The target is the single-stranded DNA-binding protein of a Bacteroidota bacterium.

Target sequence: MRGVNKVILMGNVGSDPEIQTLEGGIKLAKFRLATTEGIKDKNGNRITEWHNIVAWRFLGEFCLKYVHKGDLVFIEGRLRTHSWNDANNNKHYKTEVIADTVNIHSKKESPRNNSETSITASVEAPVEPGSSDQSDDLPF

Starting nanobody, numbered sequentially along its chain: QVQLVESGGGLVQAGGSLRLSCAASGFTISIYVMAWYRQAPGKEREWVAAIFARYGWTKYADSVKGRFTISRDNAKNTVYLQMNSLKPEDTAVYYCYVQARYDYWGQGTQVTVSA

A model of the two together, with the target as the first chain:
């Protein structure tokens, strides 16, 4: 074996997953995941990186049912890049993260769905990694 | 090293029950999708049941709904398939499967249901 291909992401889902059924009945789910830096750049903006997530077969079916826009999810997987030439012989690339595991940490839901939890949620700002310290770079 | 070892197969009369076990090693079963497949002679391997234990997610093929139950014991790192109301059509080699970075399969255990 040579090298390591491992991706670890925790971020918010950009839109509900789309299901795709390939020949042979193989299913996959696709969605975009946003990871936002805790530290602001020189202009006061947080940098958001978007990742193309692909979940195959049963993991994909799980994602279709349980992963929704706004959810905070933790992904472990691997990078896959494929390329092709268009009609003008220009080479194109697409990099996807193939999910090996998906863990839903929280739903993007009203803070009042569970009153006790919502009290904590209403005062918290975990999504806004402030300049309170550099150790608060991750959304949790 | 990922390993899946099935057990619990055997000969049973129609209407009877069997419980299959799949002992896993080299990974923690609760954080991956686990499944049972089966293959009858001369047929393609077909999915039977799947579980994602952390989330309580289970799914069953239509042909076994209401008769089979997939479950797990995380402490023993083992997945089970409880098969009730067995029919001759359920005769097959049953395989344990994990969806991880690679597809891993057990060696299979024979289930034979006599009329």
């Amino acid at each position: 074996m040579r090298g390591v291909n491992k991706v670890i992401l925790m971020g918010n889902v950009g839109s509900d997953p789309e299901i795709q059924t390939l020949e042979g009945g193989i299913k996959l789910a696709k969605f975009r995941l946003a990871t936002t830096e805790g530290i602001k750049d020189k202009n006061g903006n947080r940098i958001t990186e978007w990742h193309n997530i692909v979940a195959w077969r049963f993991l994909g079916e799980f994602c279709l049912k349980y992963v929704h826009k706004g959810d905070l999810v933790f992904i472990e997987g691997r990078l896959r890049t494929h390329s092709w030439n268009d009609a003008n012989n220009n080479k194109h690339y697409k990099t996807e993260v193939i999910a090996d595991t998906v863990n839903i940490h929280s739903k993007k839901e009203s803070p009042r769905n569970n009153s006790e939890t919502s009290i904590t949620a209403s005062v918290e700002a975990p999504v806004e990694p402030g300049s309170s310290d550099q150790s608060d770079d991750l959304p949790f | 090293q990922v390993q899946l070892v099935e057990s619990g197969g055997g000969l049973v009369q129609a209407g009877g029950s069997l419980r299959l076990s799949c002992a896993a090693s080299g990974f923690t079963i609760s954080i991956y999708v686990m499944a049972w497949y089966r293959q009858a002679p001369g047929k393609e391997r077909e999915w039977v049941a799947a579980i994602f234990a952390r989330y309580g997610w289970t799914k069953y093929a239509d042909s076994v709904k209401g008769r089979f139950t997939i479950s797990r014991d995380n402490a023993k790192n083992t997945v089970y398939l409880q098969m009730n109301s067995l029919k001759p059509e359920d005769t097959a080699v049953y395989y344990c499967y994990v969806q991880a970075r690679y597809d891993y399969w057990g060696q299979g255990t024979q289930v034979t249901v006599s009329a």

All structures and binding outcomes here are computed predictions, with no experimental measurement behind them.

## Variant 1: Tyr55Leu + Arg101Trp + Asp103Phe

The binder's Tyr55 rests against target Phe62 and hydrogen-bonds to Asn103 and the Ile104 backbone. Its Arg101 and Asp103 form salt bridges with target Asp100 and Arg57, respectively. With all three replaced, predicted affinity is far lower than at the start. No reliable pose emerges, but trading these polar interactions for hydrophobic side chains is a plausible cause.

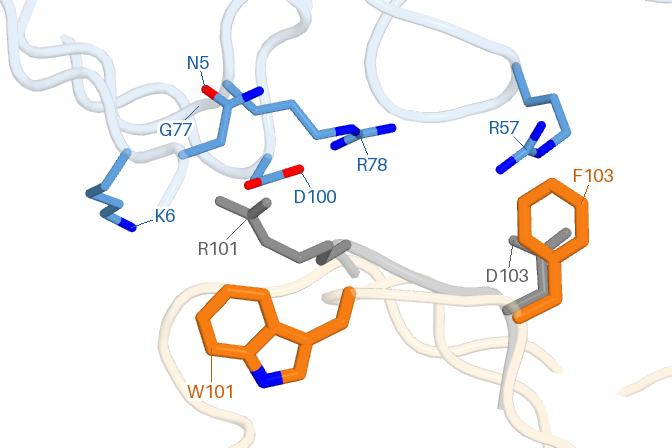
Arg101Trp and Asp103Phe are overlaid on the earlier pose near target Arg57, Arg78 and Asp100, with old side chains gray, new ones orange and target residues blue. Throughout, dashed lines are the polar contacts of just the one model drawn; the text goes by what most predictions agree on, which may be fewer bonds.

## Variant 2: Val33Thr + Tyr55Phe + Asp103Met

Binder Val33, which touches target Phe58 and Leu59, changes along with Tyr55 and Asp103. The variant is far inferior to the starting design by the score and cannot be placed with confidence. The missing tyrosine hydroxyl, the lost charge or a polar threonine beside hydrophobic residues could each contribute.

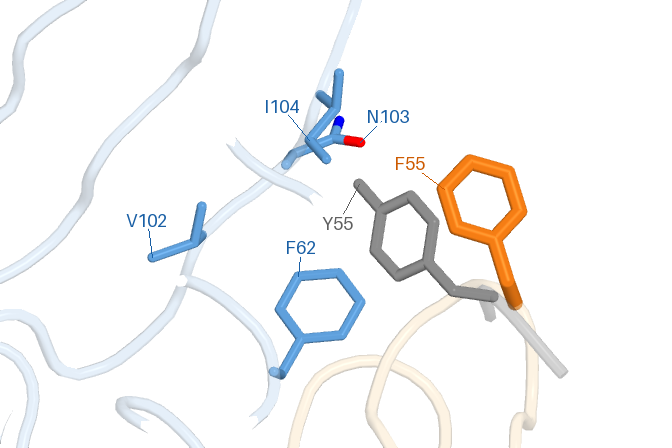
Tyr55Phe is overlaid on the earlier pose beside target Phe62, Asn103 and Ile104.

## Variant 3: Tyr55Trp + Tyr97Val + Arg101Met

Alongside Tyr55 and Arg101, this variant replaces binder Tyr97, a hydrogen-bond partner of target Arg57. The combination is predicted to impair binding severely. Its pose is uncertain, and no single mutation can be blamed.

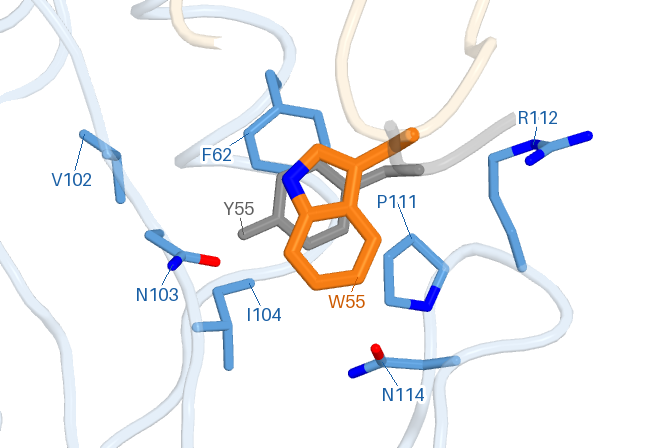
Tyr55Trp is shown with target Phe62, Asn103 and Ile104.

## Variant 4: Trp57Leu

Trp57, in the binder's CDR2 loop, lies against target Phe58, Phe62 and Tyr66. Leucine is predicted to be harmful, so the starting design stays in place. The new contacts are unclear, but leucine is probably too small to span this aromatic helix face.

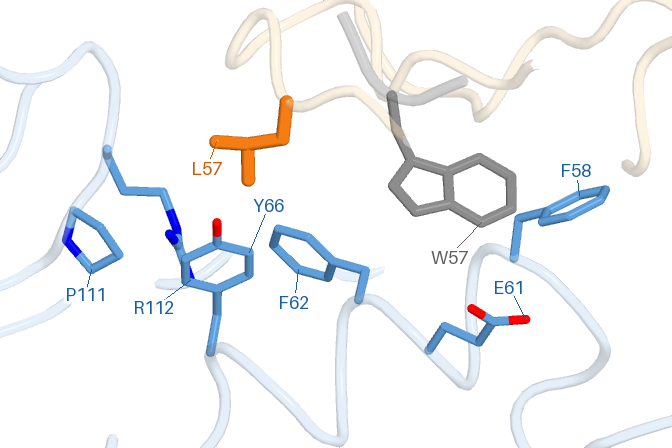
Trp57Leu is shown with target Phe58, Phe62 and Tyr66.

## Variant 5: Gln99Glu

In the binder's CDR3, Gln99 touches target Arg57 and hydrogen-bonds to the backbone of Trp56, Phe58 and Leu59. Predicted affinity is far higher with glutamate, and this becomes the best design so far.

Glu99 keeps the bonds to target Phe58 and Leu59 and packs against Phe58. These residues begin a helix, where free backbone NH groups and a partial positive charge likely favor a carboxylate over a neutral amide. The pose also shifts: the binder's backbone gains hydrogen bonds to target Asp100 and Thr101, while its Tyr97 lets go of target Arg57.

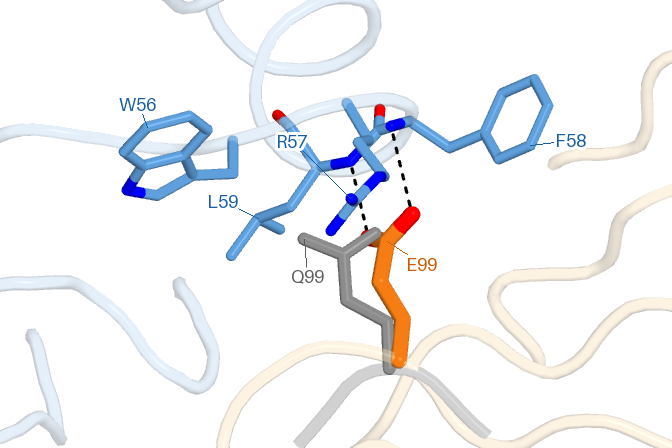
Gln99Glu is shown near target Trp56, Arg57, Phe58 and Leu59, with the old binder overlaid on the new pose.

## Variant 6: Val33Ile + Phe52His + Thr58Ile

Binder Val33 touches target Phe58 and Leu59, binder Phe52 touches Leu59 and Phe62, and binder Thr58 has no lasting contact. Added to Gln99Glu, the three mutations are predicted to improve binding, and all are carried forward.

In a shifted pose, Ile33 keeps both partners, His52 keeps only Phe62, and Ile58 makes no consistent contact. Binder Arg54 gains a hydrogen bond to target Asn103. The larger Ile33 may fill the hydrophobic patch better, though its contribution is not isolated.

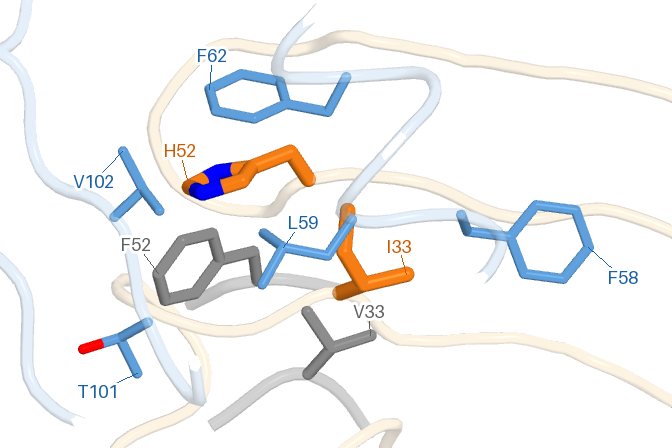
Phe52His and Val33Ile are shown with target Phe58, Leu59 and Phe62.

## Variant 7: Ile33Met + Tyr55Asp + Ile58Val

Binder Tyr55 now packs against target Phe62, Tyr66 and Ile104, with both hydrogen bonds intact. Replacing it and the two new isoleucines gives far lower predicted affinity than the best design so far. Met33 still touches target Phe58 and Leu59, whereas Asp55 reaches only Phe62, which suggests that position 55 accounts for much of the loss.

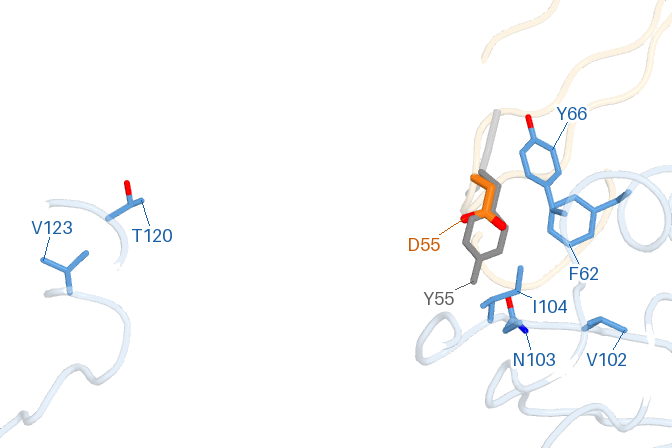
Tyr55Asp is shown with target Phe62, Tyr66, Asn103 and Ile104.

## Variant 8: His52Met + Lys59His + Glu99Tyr

The binder's His52 touches target Phe62, its Lys59 pairs with target Glu61, and its Glu99 caps the helix. By the score, this variant is far inferior. No dependable pose is found; losing both the salt bridge and the capping carboxylate is a likely reason.

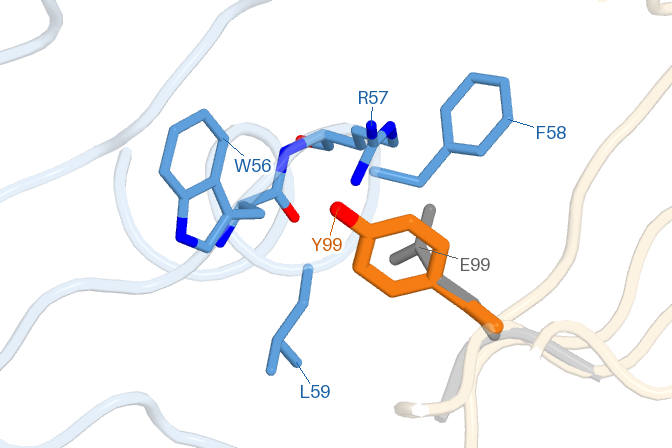
Glu99Tyr is overlaid on the earlier pose near target Phe58 and Leu59.

## Variant 9: Tyr32Ile + Lys59Arg + Glu99Arg

Binder Tyr32, which touches target Thr101, changes together with Lys59 and Glu99. The set is predicted to be very harmful and leaves the pose unresolved. Arg99 would bring positive charge toward the helix start and target Arg57, probably a poor match, although the other mutations may also matter.

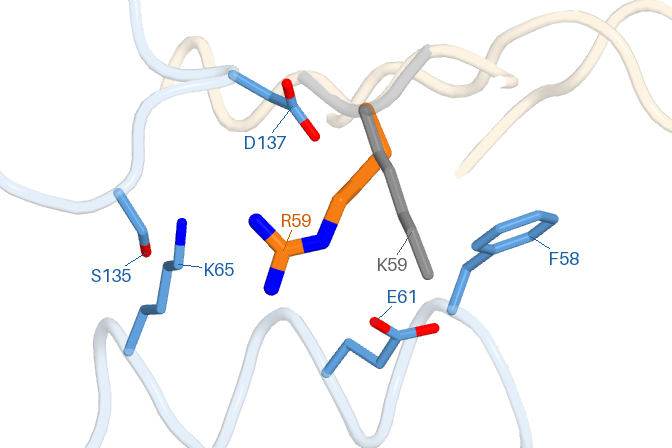
Lys59Arg is overlaid on the earlier pose near target Phe58, Glu61 and Lys65.

## Variant 10: His52Phe + Tyr55Arg + Ile58Val

Binder His52 and Tyr55 both touch target Phe62, while Ile58 has no regular partner. Predicted affinity is much lower, with no trustworthy pose. Since the starting design accommodates Phe52, suspicion falls on placing a charged Arg55 against a largely hydrophobic surface.

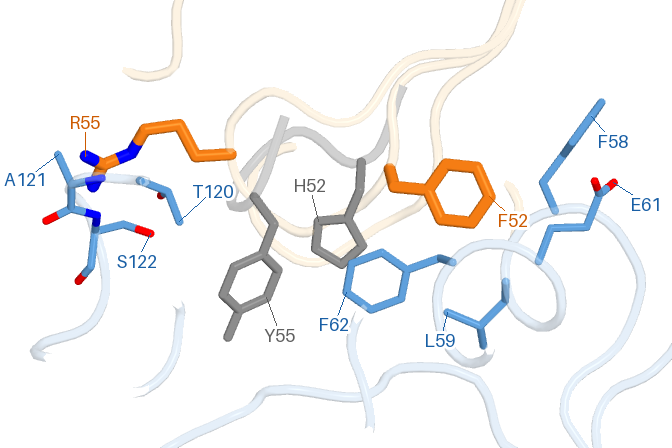
Tyr55Arg and His52Phe are overlaid on the earlier pose near target Phe58, Leu59 and Phe62.

## Variant 11: Lys59Leu

Binder Lys59 lies against target Phe58 and forms a salt bridge with Glu61, though it also sits near the like-charged target Lys27. Leucine is predicted to impair binding. The pose shifts, and Leu59 touches only Phe58. The salt bridge apparently outweighs any repulsion from Lys27.

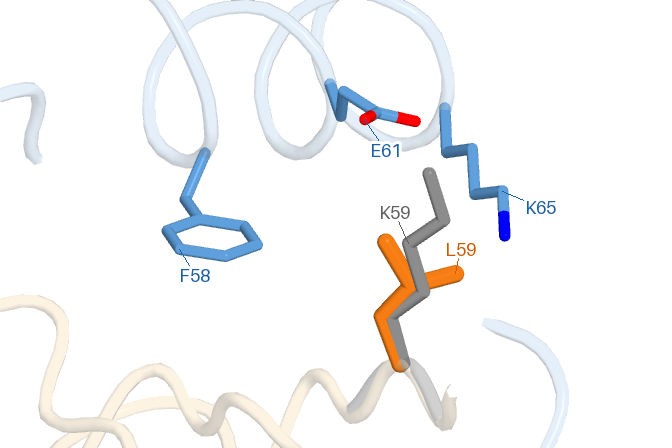
Lys59Leu is shown near target Phe58 and Glu61, with the old binder overlaid on the new pose.

## Variant 12: Ala50Trp

The methyl group of binder Ala50 sits against target Phe58. Tryptophan here is far inferior by the score, and the binder has no convincing placement. Binder Ile33, Trp47 and Trp57 already surround that phenylalanine, probably leaving no room for an indole.

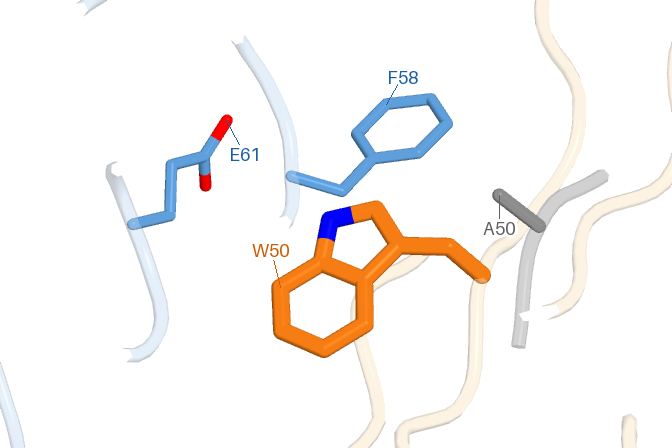
Ala50Trp is shown with target Phe58 and Glu61.

## Variant 13: Gly56Trp + Lys59Trp + Arg101Tyr

Binder Gly56 only grazes target Tyr66, while Lys59 and Arg101 pair with target Glu61 and Asp100. Three aromatic replacements are predicted to impair binding greatly. The pose is undetermined, so crowding and lost charge pairing remain only possible explanations.

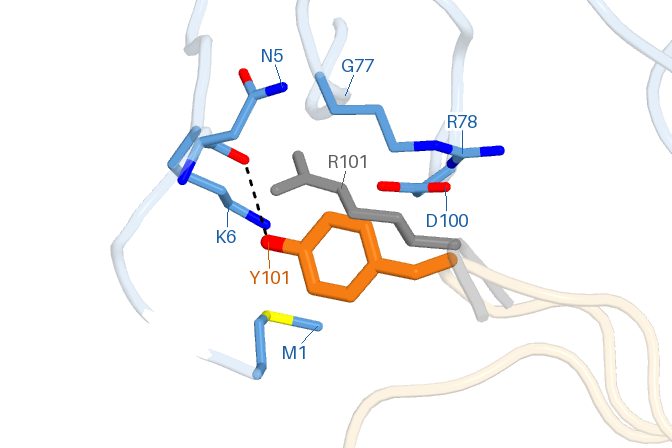
Arg101Tyr is shown with target Asn5, Gly77, Arg78 and Asp100.

## Variant 14: His52Tyr + Gly56Tyr + Ile58Lys

Of these binder residues, only His52 has a substantial contact, with target Phe62. Predicted affinity is far lower for the variant.

Tyr52 touches target Leu59 and Phe62 and bonds to the Val102 backbone, while Tyr56 and Lys58 reach the target's tail around Gln134. The pose shifts, separating binder Tyr55 from target Tyr66 and breaking the hydrogen bond from binder Arg54 to target Asn103. These mixed changes do not readily explain so large a drop.

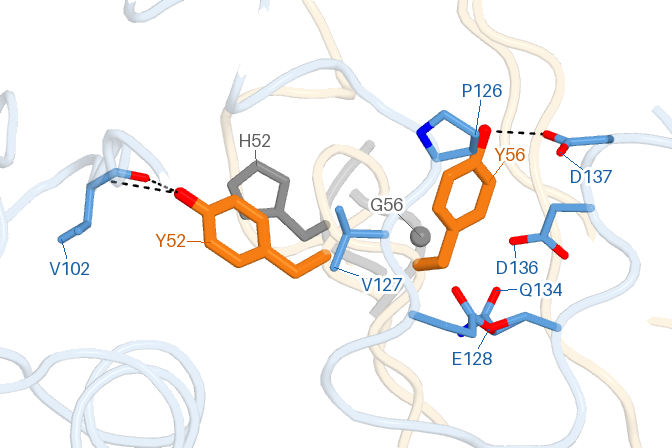
Gly56Tyr and His52Tyr are shown with target Val102, Val127, Glu128 and Gln134.

## Variant 15: Tyr55Trp

Binder Tyr55, with its ring packing and its bonds to target Asn103 and the Ile104 backbone, now changes alone. Tryptophan is predicted to be harmful. In a shifted pose it preserves the packing and the Asn103 bond, and its backbone bonds to target Tyr66. The Ile104 hydrogen bond is lost, suggesting that an indole cannot fully replace the tyrosine hydroxyl.

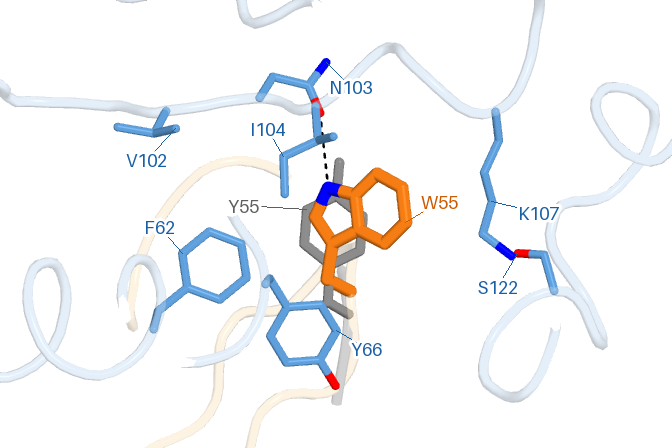
Tyr55Trp is shown with target Phe62, Tyr66, Asn103 and Ile104.

## Variant 16: Ala50Ser + Trp57Arg + Ile58Leu

Binder Ala50 and Trp57 both touch target Phe58, with Trp57 also covering Glu61, Phe62 and Tyr66; binder Ile58 lacks a stable contact. The result is much inferior by the score and yields no clear pose. Polar replacements probably suit this aromatic surface poorly.

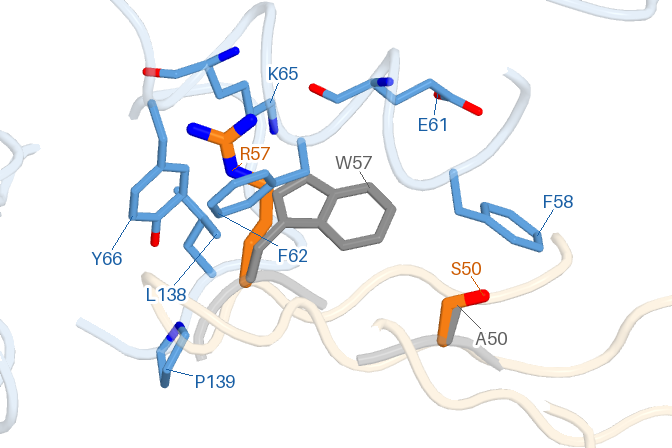
Trp57Arg and Ala50Ser are overlaid on the earlier pose near target Phe58, Phe62 and Tyr66.

## Variant 17: Arg101Lys

Binder Arg101 pairs with target Asp100, rests against Arg78 and bonds to the backbone of Asn5 and Gly77. Lysine is predicted to be harmless but brings no gain, so arginine stays. Lys101 touches target Arg78 and Asp100 without the salt bridge or hydrogen bonds. Those interactions may add little overall, perhaps because the target's own positive charges are so close.

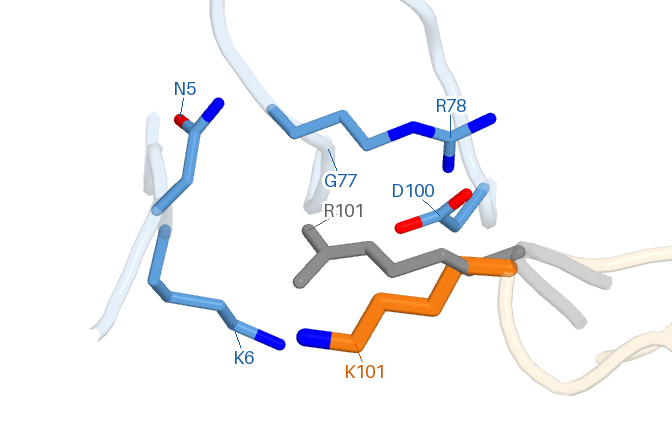
Arg101Lys is shown with target Lys6, Arg78 and Asp100.

## Variant 18: Tyr55Val

Valine replaces the binder tyrosine that spans from target Phe62 and Tyr66 to Asn103 and Ile104. Predicted affinity is far lower. The pose shifts, and Val55 touches only the two aromatic residues. It seems too short to reach the strand, which would explain why it fares worse than tryptophan.

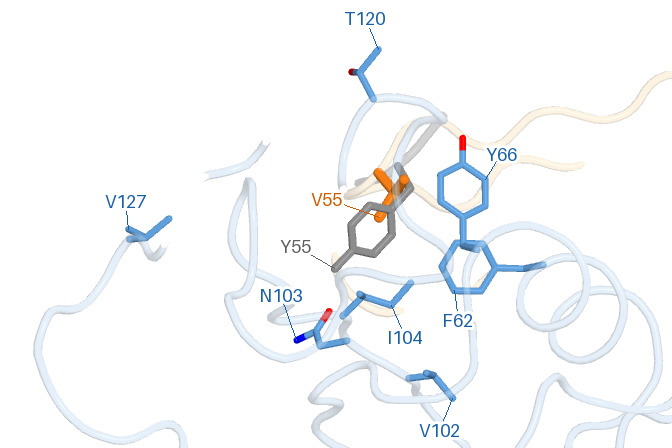
Tyr55Val is shown with target Phe62, Tyr66, Asn103 and Ile104.

## The resulting design

The best design overall is variant 6, carrying Val33Ile + Phe52His + Thr58Ile + Gln99Glu. Its predicted affinity is far higher than that of the starting design, and its interface is modelled with moderate confidence.

Final sequence: QVQLVESGGGLVQAGGSLRLSCAASGFTISIYIMAWYRQAPGKEREWVAAIHARYGWIKYADSVKGRFTISRDNAKNTVYLQMNSLKPEDTAVYYCYVEARYDYWGQGTQVTVSA

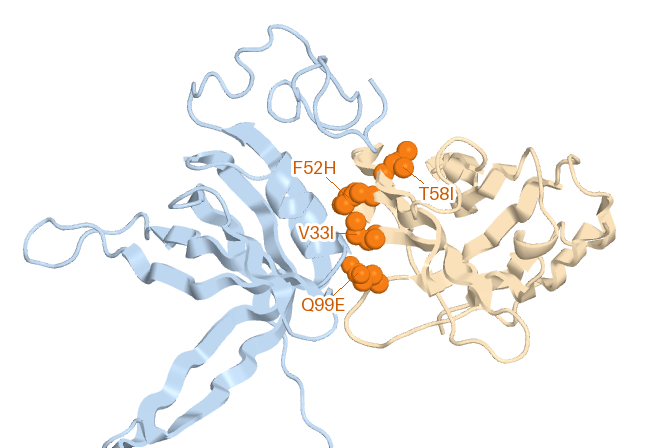
The whole complex shows the target in pale blue, the binder in pale orange and the mutated side chains as orange spheres.

## What this target wants from a binder

The predictions favor a binder that caps and covers the target helix running through Phe58, Leu59, Phe62 and Tyr66. Glutamate at binder position 99, facing the start of that helix, gives the clearest gain. The helix face favors a broad tryptophan at binder position 57, a small residue at 50 and probably an aliphatic one at 33, although Ile33, His52 and Ile58 are supported only as a group.

Binder Tyr55 links the helix to the target's Asn103 and Ile104, and both its ring and its hydroxyl appear useful. Lysine at binder position 59 is favored opposite target Glu61, while position 101 accepts arginine or lysine.

The predictions argue against bulk at binder position 50, shorter side chains at 55 or 57, and removing the charge at 59 or 99. Extra contacts with the target's tail are not in themselves a sign of higher predicted affinity.